Client: A phenylalanine on one of the target's helices meets several side chains of my nanobody. The target is a dinitrogenase iron-molybdenum cofactor biosynthesis domain-containing protein.

Its sequence is: MAKKIIIPVENQNGLEAKLAGHFGRAPYFAVIEMEENGELVSLKTVANFDEHFGGRGHAHDNILSEKPDIIIVYGMGPRGLASMAEAGVLVLKAQGNTVQEVLAAFRENKLEVIAEGCDHGHHCH

The starting nanobody is: QVQLVESGGGLVQPRGSLRLSCAASGFTFNNYIVSWYRQAPGKEREMVSTIFMLFSLTNYSDSVKGRFTISRDNAKNTVYLHMNSLKPEDTAVYYCNAASPSSNPWGQGTQVTVSS

This is the structural model for those sequences.
Amino acid sequence: MAKKIIIPVENQNGLEAKLAGHFGRAPYFAVIEMEENGELVSLKTVANFDEHFGGRGHAHDNILSEKPDIIIVYGMGPRGLASMAEAGVLVLKAQGNTVQEVLAAFRENKLEVIAEGCDHGHHCH
Amino acid sequence: QVQLVESGGGLVQPRGSLRLSCAASGFTFNNYIVSWYRQAPGKEREMVSTIFMLFSLTNYSDSVKGRFTISRDNAKNTVYLHMNSLKPEDTAVYYCNAASPSSNPWGQGTQVTVSS
Repeated sequence: MAKKIIIPVENQNGLEAKLAGHFGRAPYFAVIEMEENGELVSLKTVANFDEHFGGRGHAHDNILSEKPDIIIVYGMGPRGLASMAEAGVLVLKAQGNTVQEVLAAFRENKLEVIAEGCDHGHHCH
Repeated sequence: QVQLVESGGGLVQPRGSLRLSCAASGFTFNNYIVSWYRQAPGKEREMVSTIFMLFSLTNYSDSVKGRFTISRDNAKNTVYLHMNSLKPEDTAVYYCNAASPSSNPWGQGTQVTVSS
């Protein structure tokens, strides 16, 4: 069964799209379906309405409506990490500059989990 | 309460085999990255192998590739490390770790000793 991966990106260039530096302010998201063996099933790019159309503060909730299993980012703020943890969404630290490079590292299981630190969180339990 | 319990360590001769087990209680491994680490006396803890539970994606350190295999039994909520062709330099305490957005438990470790 295919799993859904979301990656914040700077443009609509599919596998060649460069990752955005910040999840909530990314202009676009790559929405990827991948089989358990690493086979790419589909890739689509959706606009971040909060960034492109003046929305306020709901980017991670909007992305959660896509029902991702995994989000791959360079970093995510504590509020976003808390939301992902509550939804059971795994957040991985990106290695590479493009979607293609990041997915190659992912297939090799080289990406580490980004976890909210316990020193600030009431949800470390 | 989430816990990981390693077992299966012991004394083994060179070129021997062992199977380590990491059993989870208080949670299931369904969306975790589960890893084996080891620490030899006087050395820093190092990664040995990882498995991404949502995918069947694995990784191994160069020192164990071809000799060790990580696997899982979802029905037993357990991850295994199958160690073959063991060498004295594999002597260490082996630790299991499971990482998710909400928790990152560690086991207490199991000793593996490879002697001639």

What surrounds that phenylalanine?

Consultant: That is target Phe106, numbering each chain sequentially rather than by an antibody scheme. The binder's Phe52, Phe55 and Leu57, all in CDR2, gather around it, while CDR1 and CDR3 reach target residues including Gly88, Leu90 and Val113. Every structure and outcome here comes from computation, and none is a measurement.

Client: What happens with binder Ile51 to Pro, in CDR2?

Consultant: The modelled interface deteriorates sharply. Ile51 only grazes target Asn109, yet with proline the binder cannot be placed reliably. Proline restricts the backbone and removes an amide hydrogen, so it may distort the segment between binder Thr50 and Phe52, which both contact the target.

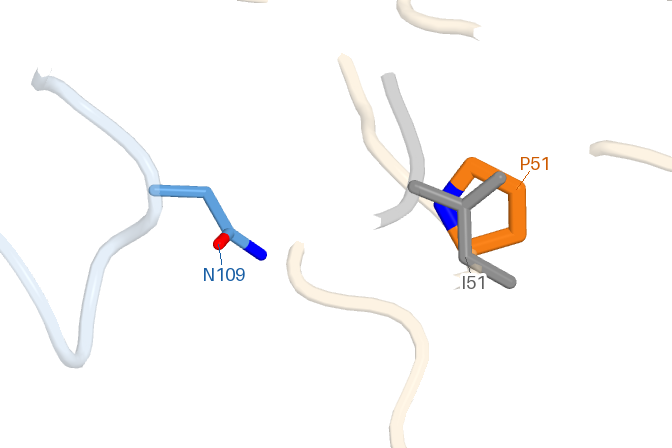
Binder Ile51 to Pro beside target Asn109, with the old side chain gray, the new one orange and the target blue. Throughout, dashed lines are the polar contacts of just the one model drawn; only those that persist from model to model count as bonds in the text.

Client: And its neighbor, Thr50 to Val?

Consultant: That is predicted to be strongly deleterious, again without a trustworthy pose. Thr50 hydrogen bonds to target Asn109. Valine has nearly the same shape but a methyl in place of the hydroxyl, which suggests that the polar group matters.

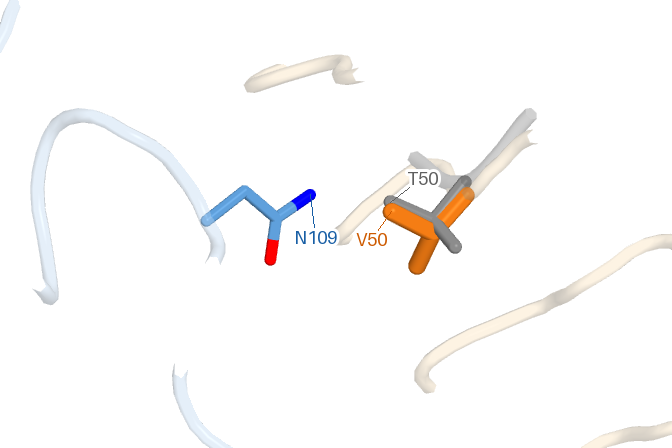
Binder Thr50 to Val, with target Asn109.

Client: How does Phe55 to Tyr fare?

Consultant: It is predicted to be neutral. Either ring lies against target Lys3, Met34, Glu35, Glu36, Ile70 and Phe106, and binder Asn31 gains a hydrogen bond to the backbone of target Asp69. The added hydroxyl seems tolerated without offering an advantage, so the working design keeps Phe55.

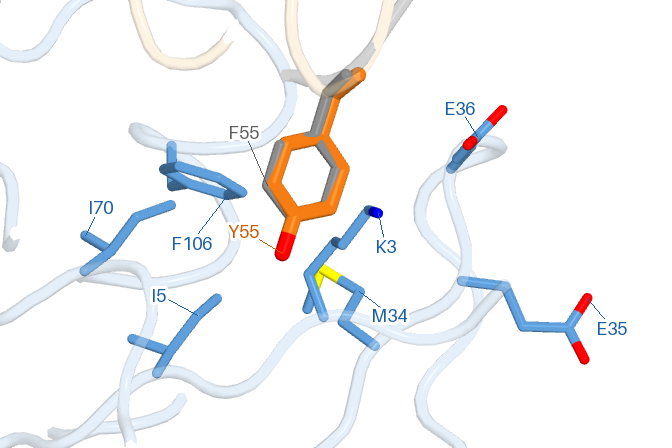
Binder Phe55 to Tyr among target Lys3, Met34, Glu35, Glu36, Ile70 and Phe106.

Client: What about Pro101 to Thr, in the binder's CDR3?

Consultant: The modelled interface improves greatly. Proline rests on target Ala85 and Leu90. Threonine sits against the target's helical Leu81, Met84 and Ala85, hydrogen bonds to the backbone of Val89 and Val91, and makes a main-chain hydrogen bond with Glu116. Unlike proline, it has both a hydroxyl and a backbone NH to offer, which probably suits this patch of available backbone. The bond from binder Asn31 to target Asp69 also appears. Thr101 joins the working design.

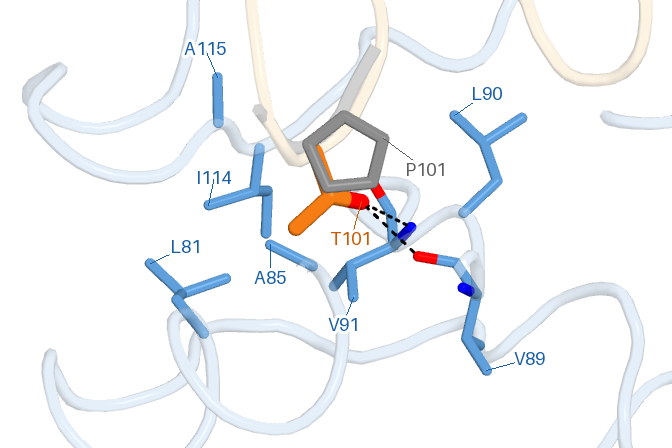
Binder Pro101 to Thr, with target Leu81, Ala85, Val89, Leu90 and Val91.

Client: On that background, what does Asn59 to Leu do in CDR2?

Consultant: This design is expected to be a much weaker binder. In the working design, Asn59 lightly brushes target Glu108, Asn109 and Lys110, whereas leucine brushes only Asn109. Binder Leu57 also loses target Phe106, and the bond to target Asp69 goes. A greasy side chain may fit this polar edge poorly, though such faint contacts hardly explain so large an effect.

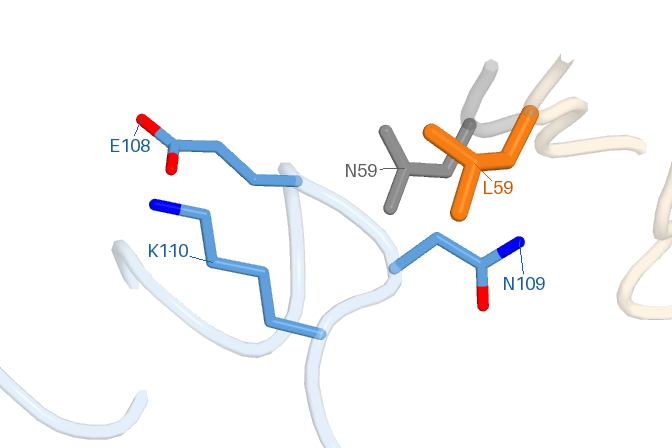
Binder Asn59 to Leu near target Glu108, Asn109 and Lys110.

Client: And binder Leu57 to Phe?

Consultant: The replacement is predicted to be beneficial. Leucine touches target Phe106 and Arg107, and phenylalanine keeps both while reaching Gly38 and Asn109. The broad, flat ring plausibly spans the space between the target's helix and the neighboring loop better. Although binder Phe52 loses a contact with target Leu92, Phe57 is carried forward alongside Thr101.

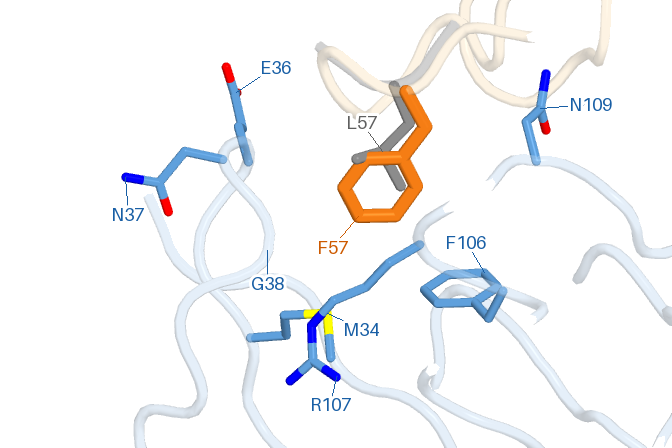
Binder Leu57 to Phe, with target Gly38, Phe106, Arg107 and Asn109.

Client: Back in CDR3, what comes of Thr101 to Asn?

Consultant: The modelled interface deteriorates. Asparagine keeps the hydrogen bond to the backbone of target Val91 and leans on Leu90 and Val91, but gives up the bond to Val89 and the packing against Leu81, Met84 and Ala85. Binder Ser102 loses target Ala85 too. Polarity alone seems insufficient, and threonine's methyl may help it engage the helix as well.

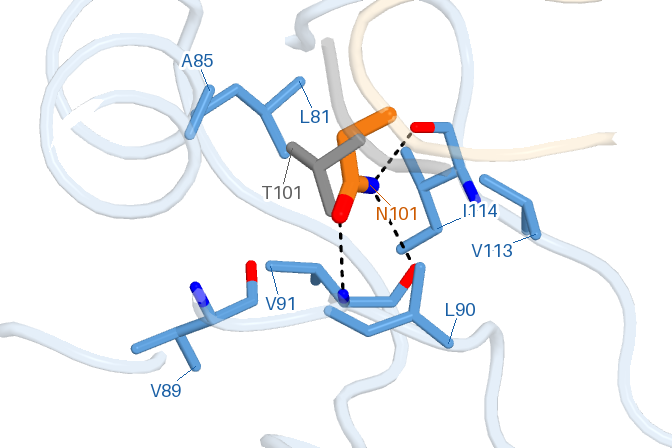
Binder Thr101 to Asn among target Leu81, Ala85, Val89, Leu90 and Val91.

Client: What about Ile33 to Phe, in CDR1?

Consultant: A far weaker binder is expected. Isoleucine contacts target Val113, and the ring adds Leu90 and Leu92. However, the hydrogen bonds from binder Thr50 to target Asn109 and from binder Asn31 to target Asp69 both disappear. The extra bulk may shift the binder enough to cost more than the new packing returns.

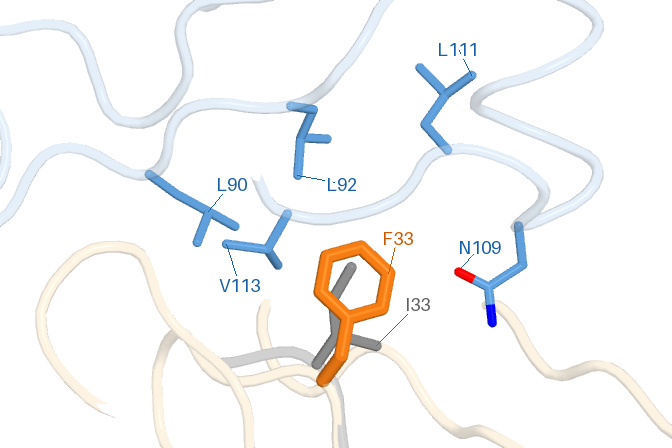
Binder Ile33 to Phe, with target Leu90, Leu92, Asn109 and Val113.

Client: How does binder Phe55 to His compare?

Consultant: It is predicted to be highly deleterious. Histidine hydrogen bonds to the backbone of target Glu35 and Glu36 and still meets Lys3, Met34 and Phe106, but loses Ile70. Farther away, binder Thr101 loses target Leu81. A smaller, more polar ring is probably a poor match for the hydrophobic part of this pocket, even with new hydrogen bonds.

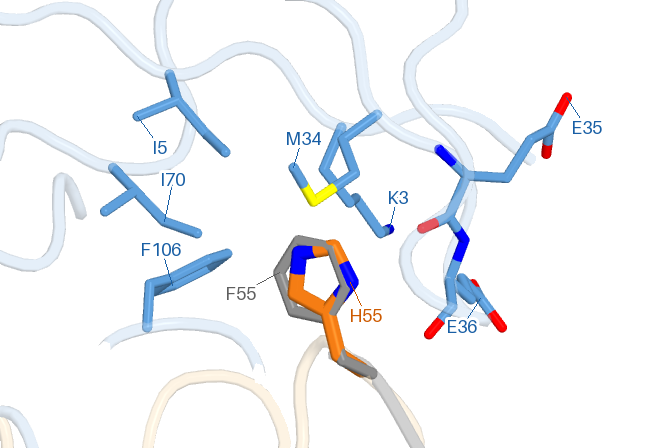
Binder Phe55 to His among target Met34, Glu35, Glu36, Ile70 and Phe106.

Client: And Phe57 to Met?

Consultant: The modelled interface deteriorates markedly. Methionine retains target Phe106 and Arg107 but no longer reaches Gly38 or Asn109. It is hydrophobic, but a thin, flexible chain apparently cannot cover the surface that the rigid ring does.

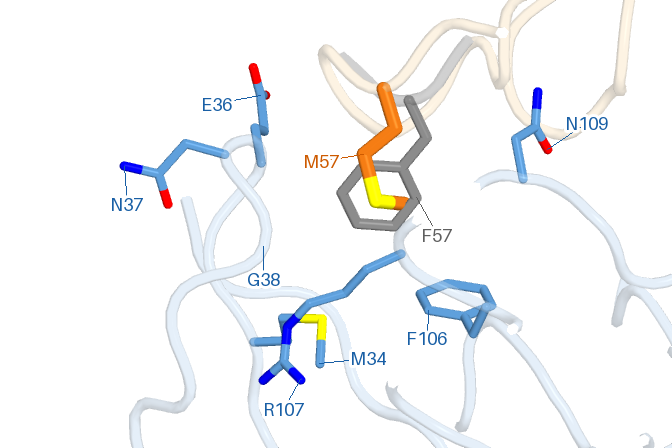
Binder Phe57 to Met near target Gly38, Phe106, Arg107 and Asn109.

Client: What follows from binder Thr50 to Phe?

Consultant: That design is expected to bind much more weakly. The ring touches target Asn109 but cannot replace threonine's hydrogen bond, and binder Phe57 and Asn59 both lose contact with that residue. Packing gained elsewhere does not compensate. As with valine, the missing hydroxyl is a likely cause, here perhaps compounded by crowding.

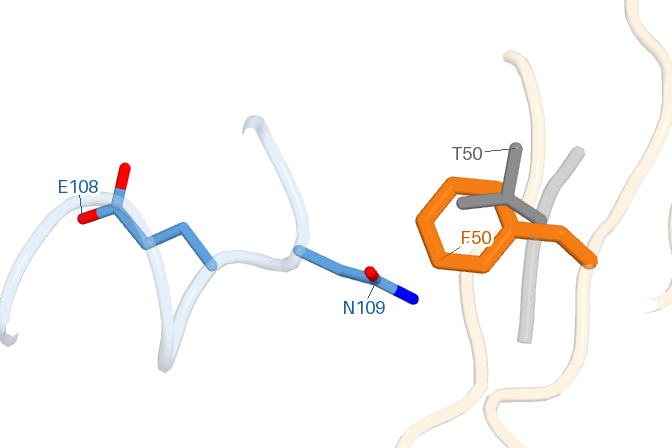
Binder Thr50 to Phe beside target Glu108 and Asn109.

Client: What about Phe55 to Trp?

Consultant: The prediction is strongly deleterious. Tryptophan reaches target Ile5 and keeps Lys3, Glu36, Ile70 and Phe106, but lets go of Met34 and Glu35. Binder Leu54 also parts from target Asp69, and binder Asn59 from target Asn109. The fused ring may be too large to settle there without moving the rest of CDR2.

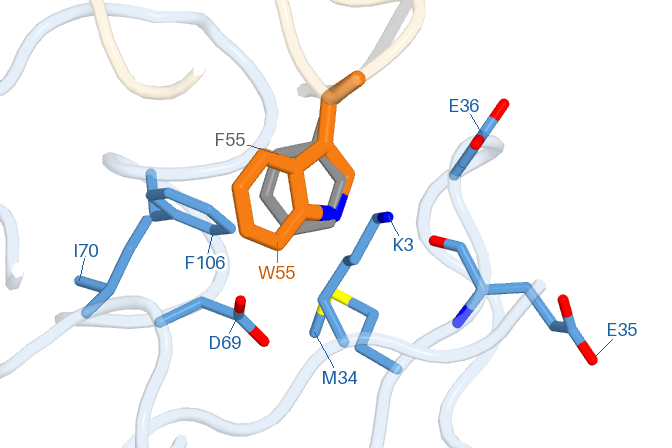
Binder Phe55 to Trp, with target Lys3, Met34, Glu35, Glu36, Ile70 and Phe106.

Client: How does Ile33 to Tyr turn out?

Consultant: The modelled interface deteriorates severely. Beyond target Val113, tyrosine contacts Leu90, Leu92 and Asn109, but binder Thr50 loses its hydrogen bond and binder Ala99 loses target Val113. Both aromatic replacements at this position break the Thr50 bond, which points to limited room.

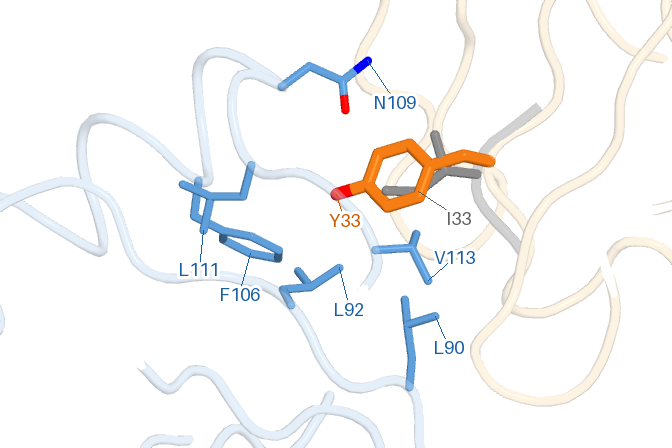
Binder Ile33 to Tyr among target Leu90, Leu92, Asn109 and Val113.

Client: And binder Ile51 to Thr?

Consultant: A weaker binder is expected. Both side chains merely skim target Asn109 and no other contact changes, so the contacts do not explain it. Together with the proline result, it may mean that isoleucine supports the nanobody's own structure beneath CDR2.

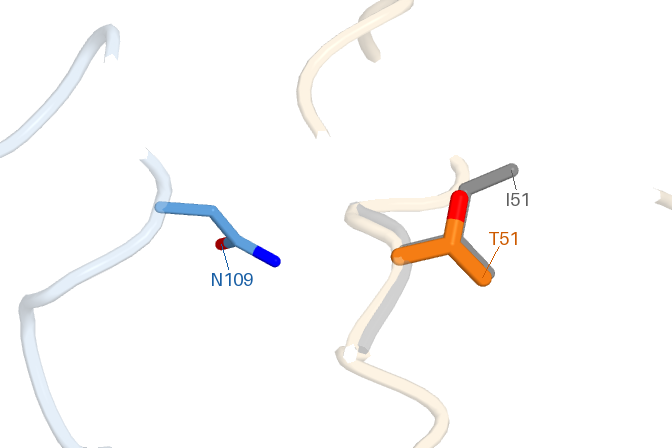
Binder Ile51 to Thr near target Asn109.

Client: What does Phe57 to Trp do?

Consultant: It is predicted to be deleterious. Tryptophan stays on target Phe106 and Arg107 and hydrogen bonds to the backbone of Glu36, but loses Gly38 and Asn109. Binder Asn59 gains a bond to the backbone of target Glu108, while the bonds to target Asn109 and Asp69 vanish. The larger ring seems to fit only by rearranging its neighbors.

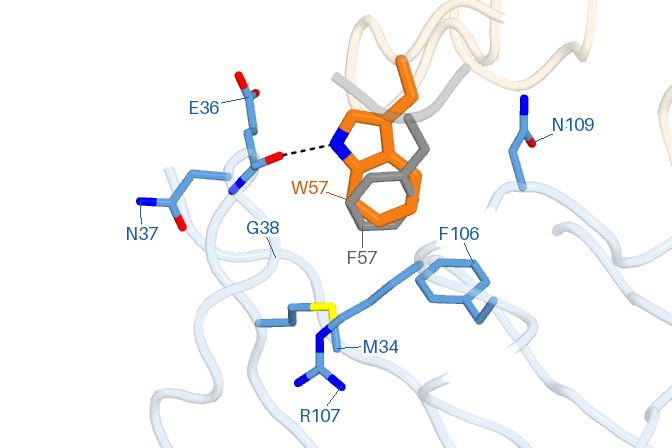
Binder Phe57 to Trp, with target Glu36, Gly38, Phe106, Arg107 and Asn109.

Client: And Phe57 to Arg?

Consultant: The modelled interface deteriorates greatly. Arginine hydrogen bonds to target Asn109 and the backbone of Phe106 and Arg107, but no longer packs against Phe106 or Gly38. Binder Thr50 and Asn31 lose their bonds to target Asn109 and Asp69, respectively. The polar contacts probably cannot repay the lost ring packing, and a positive charge beside target Arg107 may add a cost.

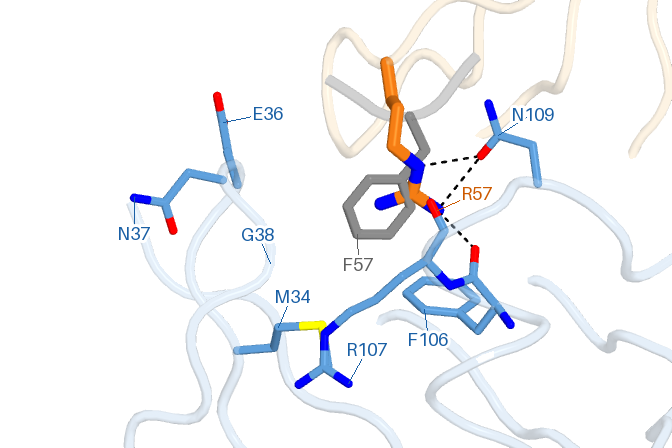
Binder Phe57 to Arg among target Gly38, Phe106, Arg107 and Asn109.

Client: Which design comes out best overall?

Consultant: The one carrying Pro101 to Thr and Leu57 to Phe. It is expected to be a much stronger binder than the start, and its interface is predicted with confidence.

Its sequence is: QVQLVESGGGLVQPRGSLRLSCAASGFTFNNYIVSWYRQAPGKEREMVSTIFMLFSFTNYSDSVKGRFTISRDNAKNTVYLHMNSLKPEDTAVYYCNAASTSSNPWGQGTQVTVSS

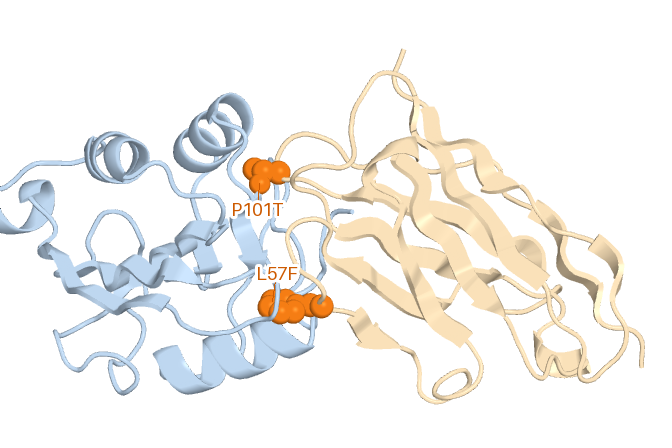
The final complex, with the target pale blue, the binder pale orange and the side chains of binder Phe57 and Thr101 as orange spheres.

Client: So what does this target want from a binder?

Consultant: The predictions favor a cluster of six-membered aromatic rings around target Phe106, supplied by binder Phe52, Phe55 and Phe57, although Phe52 is never varied. Position 55 accepts phenylalanine or tyrosine, while position 57 prefers phenylalanine to leucine, methionine, tryptophan or arginine.

They also favor threonine at binder positions 50 and 101. Thr50 hydrogen bonds to target Asn109, and Thr101 bonds to the backbone of target Val89 and Val91 while resting against the adjacent helix. Binder Ile33, Ile51 and Asn59 fare better than their replacements. The final model also has a salt bridge from binder framework Arg72 to target Glu36, whose contribution is untested.

On the binder, the predictions argue against aromatic bulk at 33, losing the hydroxyl at 50, proline or threonine at 51, histidine or tryptophan at 55, leucine at 59, and proline or asparagine at 101. Above all, they favor side chains that fit without unsettling their neighbors, since new contacts here often come at the expense of existing ones.